# Mutating a nanobody against a Rhodospirillales regulatory protein

The target is a transcriptional regulatory protein from Rhodospirillales.

Target sequence: MDHLDKGPGTGPAGEPGAGIVHIVDDDEPVRDSLKALLEAFSFDVRDFSSCREFLDGFDGDPRGCLVLDLHMPVMSGLEFLERHRGDLHGMPVIMVSGRGDPATFARAKEAGVVAVLEKPFDEDQLIDMLTGLLPDSV

Starting nanobody, numbered sequentially rather than by an antibody scheme: QLQLVESGGGLVQAGGSLRLSCTASGSTLHMGWFRQGPGKEREFVAYISKSGDITYYADSVKGRFTISRDNAKNTLYLQMNSLKSEDTAVYYCAAPIKIGLRYARVWGKGTRVTVSS

A model of the two together, with the target as the first chain:
């Protein structure tokens, strides 16, 4: 039992941990559906309709994960990473895309994302990645 | 009842290499390595997906450490090269188990790595 983690961030020597999953996607139905899915798996979720909204609302705590849509108006997910990656303080990023090409995916990988998932992506794959990337409670 | 057993820790000189192993008692989804240095909080080291095709590393170890797995043997590896004194820690293997619609994380007991200067 002392080796069993009851969700993201719980460790063998510490208190139950939690990291916040941040969602940035301008498509409200998609964003709402993803939030509901993740909350059903007991993730703490914050959602944002744009990269600017995320920047305004992010408290700078890297204990979490960012699920970032690639194609958004004004500032794309890739432009955001290329300009603001340092503001994430090492928080892992999973990029999602409705459509992309190999050059754009390569640029995202160079920007250091964990993975690029093409929509519609395997929901179990996303949940699995999130559980493996979220840190323990500090 | 998933159990994880780490091995391969020891004393090594700075600049040296060490390979950690973690054997799981059954098949797993993703797996990961974490570490806890003296007086520090446990921190993420590396992640590998079930298939092994997705890997991710903490910035502090990127380029020096390589995570891999052999699913036929239920074994996770961490190849650690160019070791530094700040890599001194107890290293923990982690894997999830699914309980209904939830995931719980299972930890090994850890293996100690000491990097001397």

All structures and outcomes here are computed predictions, not measurements.

## 1. I54L and R102D

The mutant carrying I54L and R102D is, by the model, far less likely to bind than its parent, the starting nanobody. Binder Ile54 rests against target Ala115, while binder Arg102 only grazes target Ser42. Leucine moves a branch point and aspartate reverses a charge, but with no reliable model of the mutant complex, neither can be singled out. The parent stays.

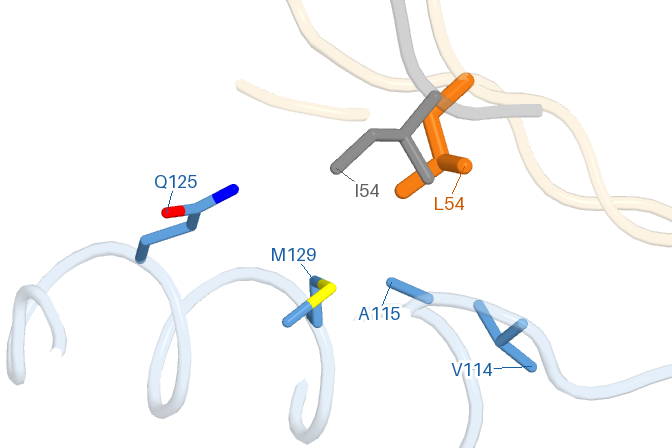
I54L near target Val114, Ala115 and Met129, with the old side chain gray, the new one orange and target residues blue. Each close-up shows one of several predicted models, with close polar atoms joined by dashes; some don't hold up in repeat predictions, and the text doesn't count them.

## 2. I99M and L101V

Combining I99M with L101V leaves the predicted likelihood of binding about the same. Binder residue 99 brushes target Leu4 as either isoleucine or methionine. Binder Leu101 packs against target Phe41, whereas the shorter valine only skims Phe41 and Ala40, so looser packing seems tolerable here. Neither mutation is kept.

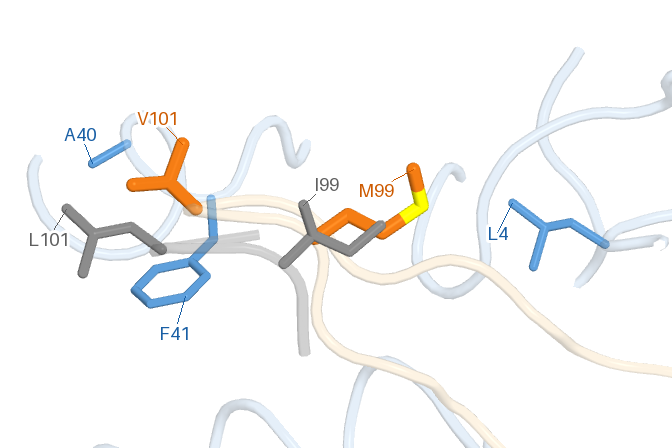
L101V and I99M with target Leu4, Ala40 and Phe41.

## 3. I97R

The model finds I97R about as likely to bind as the parent. Binder Ile97 makes a hydrophobic contact with target Leu4, and arginine replaces it with a salt bridge to target Asp2. One interaction may simply offset the other, and the parent is retained.

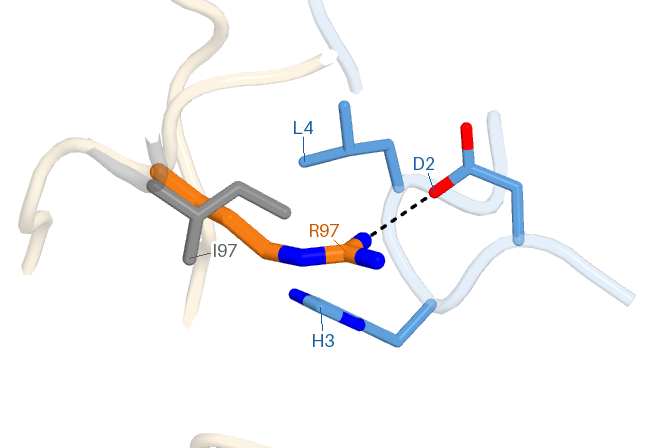
I97R beside target Asp2, His3 and Leu4.

## 4. Y103E

Y103E makes binding far less likely in the model and is discarded. Binder Tyr103 lies against target Phe41, Ile127 and Thr131, a largely nonpolar helical surface. The mutant cannot be placed with confidence, probably because glutamate removes the broad aromatic ring and brings a negative charge near target Asp128.

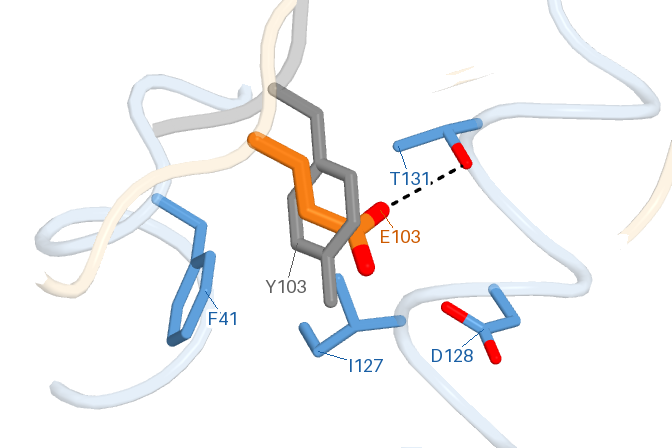
Y103E among target Phe41, Ile127, Asp128 and Thr131.

## 5. H30D and P96L

With H30D and P96L, the nanobody is predicted to be far less likely to bind. Binder His30 hydrogen-bonds to the side chain and backbone of target Asp128, which binder Pro96 touches only lightly. An aspartate facing Asp128 could be repelled, though leucine could also disturb the binder's loop. No dependable pose emerges, and both mutations are dropped.

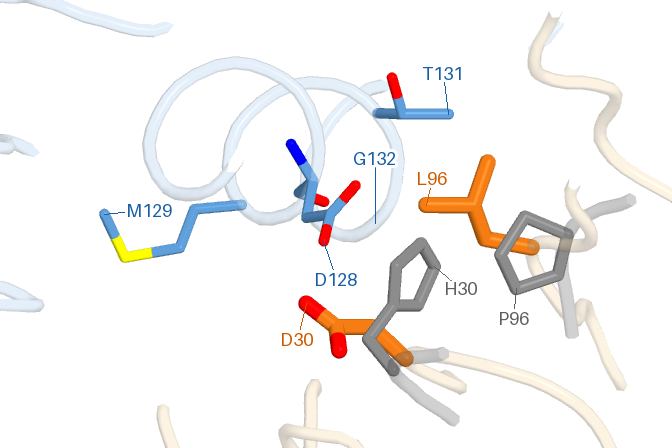
H30D and P96L near target Asp128, Thr131 and Gly132.

## 6. I54V and Y56V

The I54V and Y56V mutant is far less likely to bind, by the model, so the parent stands. Binder Ile54 covers target Ala115, and binder Tyr56 spreads over target Pro92, Val114 and Leu133. Two valines remain hydrophobic but may be too short to fill this patch. Their separate effects are unresolved.

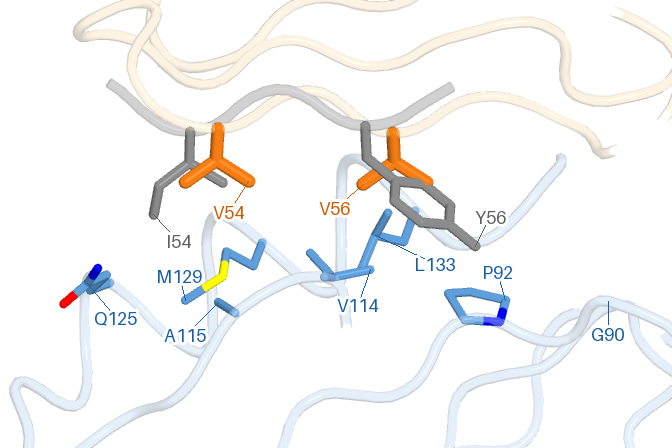
Y56V and I54V with target Pro92, Val114, Ala115 and Leu133.

## 7. L29T and R105Y

Predicted binding becomes far less likely with L29T and R105Y, and neither is retained. Binder Leu29 just reaches target Asp128. Binder Arg105 does more, hydrogen-bonding to the target backbone at Thr131 and Leu134 and forming a salt bridge with Asp136. Losing this flexible, positive donor is a plausible cause, although L29T may contribute.

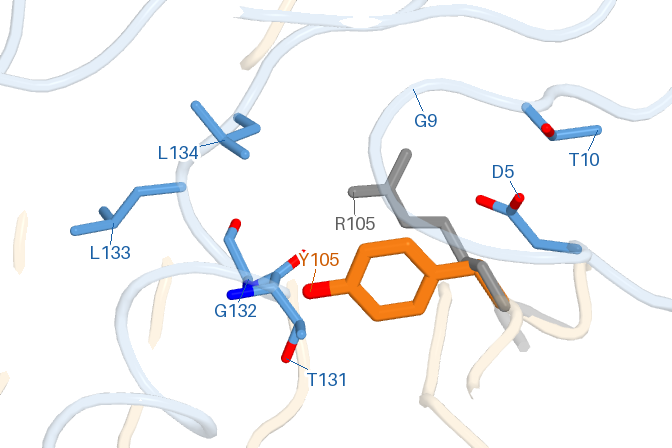
R105Y, with the mutant laid onto the parent's pose, near target Thr131, Gly132 and Leu134.

## 8. V106T

V106T makes no appreciable difference to the modelled likelihood of binding. Binder Val106 grazes target Leu4, while the similarly sized but polar threonine has no lasting target contact. The pose shifts and binder Ala104 also leaves Leu4, suggesting that these contacts contribute little. The parent is unchanged.

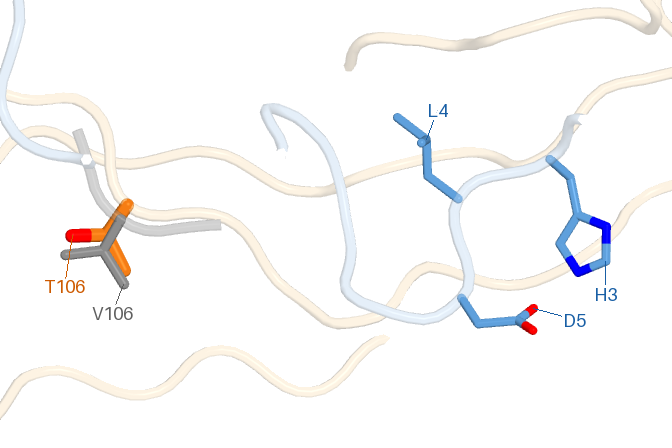
V106T near target His3, Leu4 and Asp5.

## 9. A104I

The A104I mutant is more likely to bind, by the model, and becomes the parent. Binder Ala104 sits against target Leu4, yet the larger isoleucine holds no consistent target contact. The nanobody repositions, and its Tyr103 gains packing against target Asp128. The contacts at position 104 do not explain the gain; the branched side chain may act indirectly by shaping the loop.

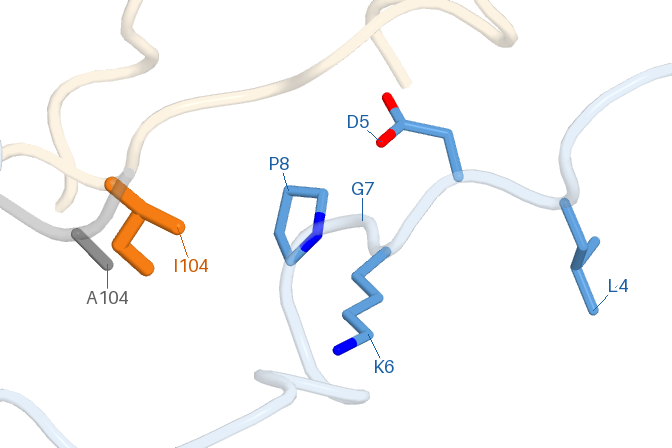
A104I alongside the target segment from Leu4 to Pro8.

## 10. Y56I

Against the new parent, Y56I is far less likely to bind in the model and is set aside. Binder Tyr56 still covers target Pro92, Val114 and Leu133, whereas the mutant has no reliable pose. This single mutation shows that position 56 matters to the prediction in its own right, perhaps because isoleucine lacks the ring's reach and flat face.

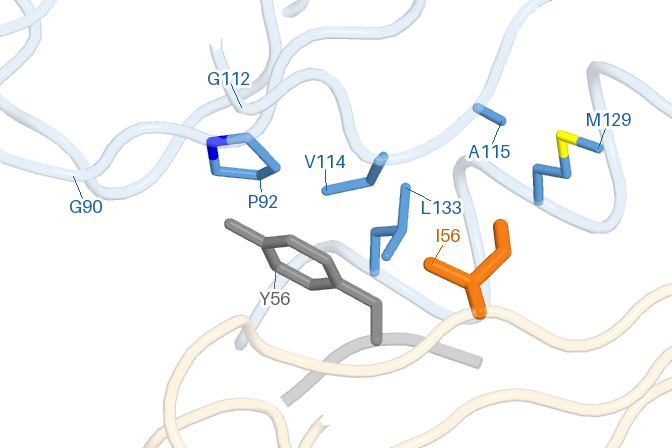
Y56I with target Pro92, Val114 and Leu133.

## 11. R105K

By the model, R105K is about as likely to bind as the parent. Binder Arg105 now hydrogen-bonds to the target backbone at Thr131, Leu134 and Pro135, and lysine keeps only the bond to Thr131. A long, positively charged donor apparently suffices even without arginine's wider network. The mutation is not adopted at this step.

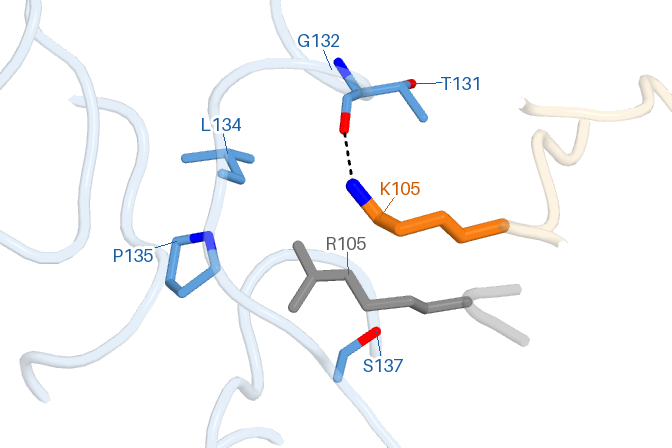
R105K beside target Thr131, Leu134 and Pro135.

## 12. Y56N and Y103D

Together, Y56N and Y103D make predicted binding far less likely, and both are rejected. Binder Tyr56 occupies the target patch around Pro92, while binder Tyr103 meets target Phe41, Ile127, Asp128 and Thr131. Small polar replacements presumably cover neither surface well, and aspartate may also be repelled by the target's nearby acids.

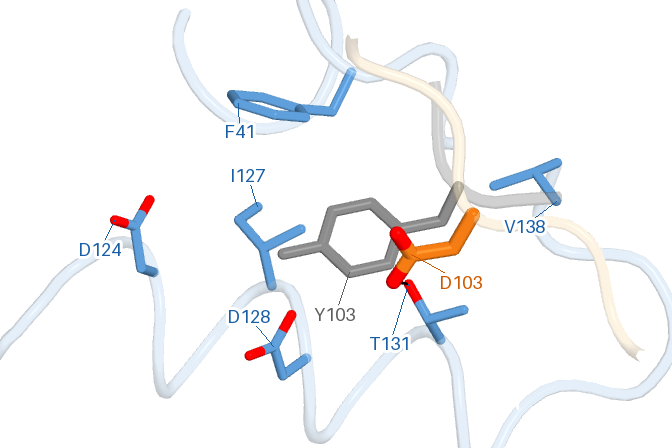
Y103D among target Phe41, Asp124, Ile127 and Asp128.

## 13. Y47T and R105Q

The model rates the Y47T and R105Q mutant far less likely to bind, leaving the parent in place. Binder Tyr47 lies over target Met129, Gly132 and Leu133, a span that threonine would struggle to cover. Glutamine can donate hydrogen bonds, but lacks the length and charge that binder Arg105 offers the target backbone. Either loss, or both, could be responsible.

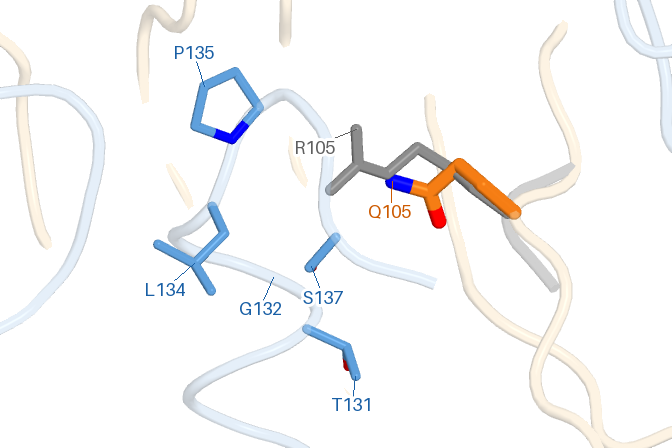
R105Q, with the mutant laid onto the parent's pose, near target Thr131, Leu134 and Pro135.

## 14. Y56L

Y56L is far less likely to bind, according to the model, and is not carried forward. Binder Tyr56 packs across target Pro92, Val114 and Leu133, but leucine yields no trustworthy complex. Since leucine and isoleucine both fall short, hydrophobicity alone seems insufficient. The ring, its hydroxyl or both may be needed.

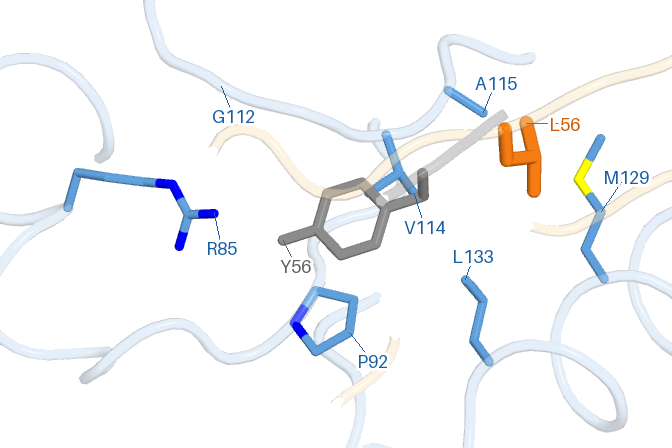
Y56L with target Arg85, Pro92, Val114 and Leu133.

## 15. L101G

L101G leaves the nanobody less likely to bind in the model, so the parent is kept. Binder Leu101 rests on target Phe41, which glycine scarcely reaches. As the pose shifts, binder Lys98 loses a salt bridge to target Asp124, and binder Tyr103 loses its packing against target Asp128. Valine was tolerated with little Phe41 contact in mutant 2, so glycine's flexibility may matter more than the lost packing.

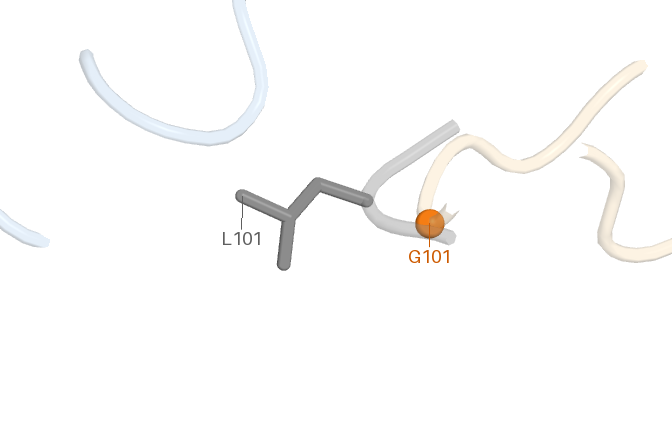
L101G, with the parent laid onto the mutant's pose and no target residue close enough to draw.

## 16. P96A and R105K

Pairing P96A with R105K makes binding more likely, by the model, and both mutations join A104I in the parent. Binder Pro96 brushes target Asp128, and alanine brushes both Asp128 and Thr131. Binder Lys105 keeps arginine's bonds to the target backbone at Thr131 and Leu134, loses the one at Pro135, and packs against Thr131.

In the shifted pose, binder Leu29 settles on target Asp128, binder Phe34 meets target Pro135, and binder Tyr103 hydrogen-bonds to the backbone of target Asp124. Binder Leu101 and Tyr103 give up packing against target Phe41 and Thr131, respectively. Because R105K alone made no difference on the same parent, P96A appears necessary for the gain, perhaps by releasing a backbone constraint. Whether it would help without the lysine is untested.

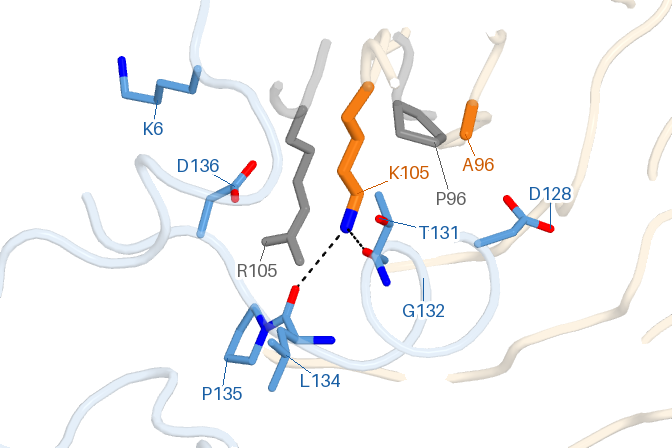
R105K and P96A near target Asp128, Thr131, Leu134 and Pro135.

## 17. L29F and Y103S

The mutant with L29F and Y103S is predicted to be far less likely to bind and is dropped. Binder Leu29 now sits against target Asp128, where phenylalanine might be crowded. Binder Tyr103 covers target Phe41, Asp124, Ile127 and Asp128 and hydrogen-bonds to Asp124. Serine retains a hydroxyl but little of that reach, a likely cost given Y103E, although the two mutations are not separated here.

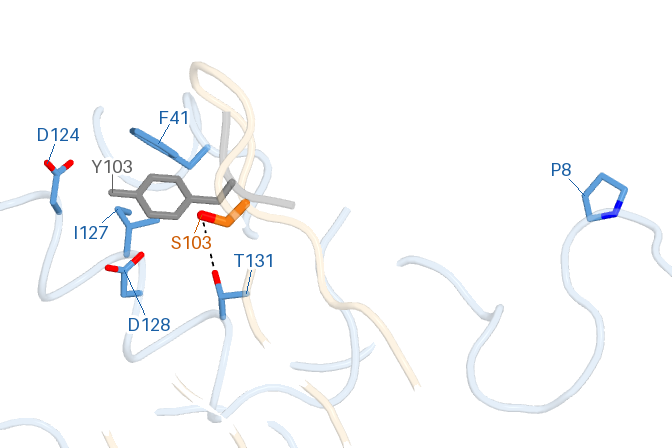
Y103S among target Phe41, Asp124, Ile127 and Asp128.

## 18. H30S

With H30S, the model finds the nanobody more likely to bind, and this mutant becomes the parent. Binder Ser30 preserves histidine's hydrogen bonding with target Asp128 while shedding its packing against Asp128, Thr131 and Gly132. Binder Ala96 now packs against target Thr131, and binder Lys105 gains packing and a backbone hydrogen bond at target Gly132, although binder Tyr103 loses its bond to the backbone of target Asp124. A smaller donor may let its neighbours approach the target helix more closely.

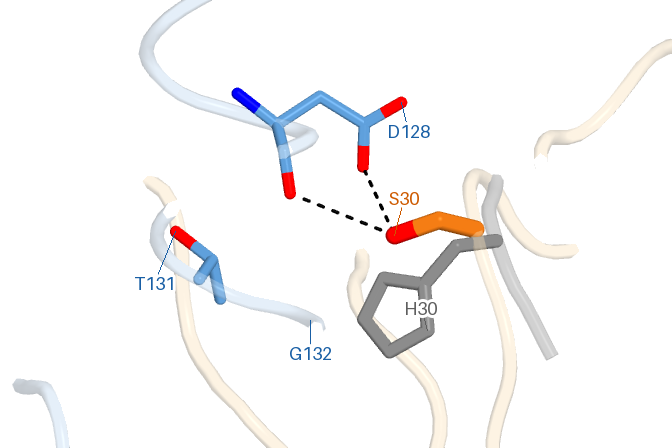
H30S beside target Asp128, Thr131 and Gly132.

## The resulting design and the target's preferences

The best design carries H30S, P96A, A104I and R105K. By the model, it is far more likely to bind than the starting nanobody, and its interface is predicted with confidence.

Final sequence: QLQLVESGGGLVQAGGSLRLSCTASGSTLSMGWFRQGPGKEREFVAYISKSGDITYYADSVKGRFTISRDNAKNTLYLQMNSLKSEDTAVYYCAAAIKIGLRYIKVWGKGTRVTVSS

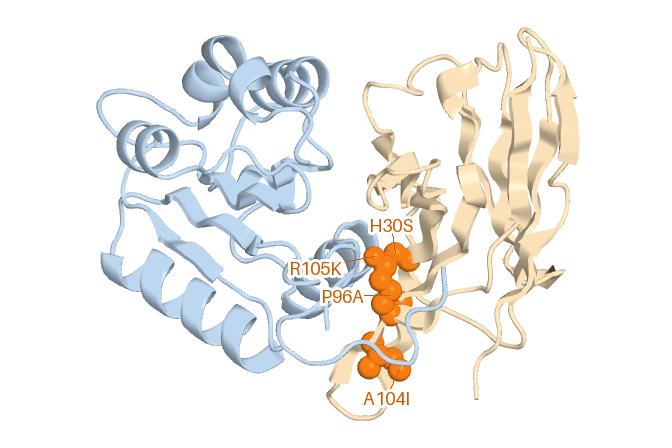
The whole final complex, with the target pale blue, the binder pale orange and side chains that differ from the start as orange spheres.

The predictions favor tyrosines at binder positions 56 and 103, where every mutant with a replacement fares far worse. Tyr56 covers target Pro92, Val113 and Val114 and hydrogen-bonds to Arg85, while Tyr103 spans target Phe41, Ile127 and Asp128 and hydrogen-bonds to Asp124. Binder Phe34, Phe44, Tyr47 and Ile54 extend the packing, and binder Glu41 and Lys98 form salt bridges with target Arg63 and Asp124, respectively, though none of these is tested alone.

Along the target helix from Asp128 to Gly132, the model prefers a small, neutral hydrogen-bond donor at binder position 30, and alanine over proline at 96, at least alongside Lys105. Position 105 appears to suit a long, positive side chain that reaches the target backbone where the helix ends. Isoleucine is favored over alanine at binder position 104, despite making no steady contact.

The predictions argue against aliphatic substitutes for binder Tyr56, small or acidic substitutes for Tyr103, and glycine at 101. On the weaker evidence of a double mutant, they also discourage an acid at binder position 30, facing target Asp128.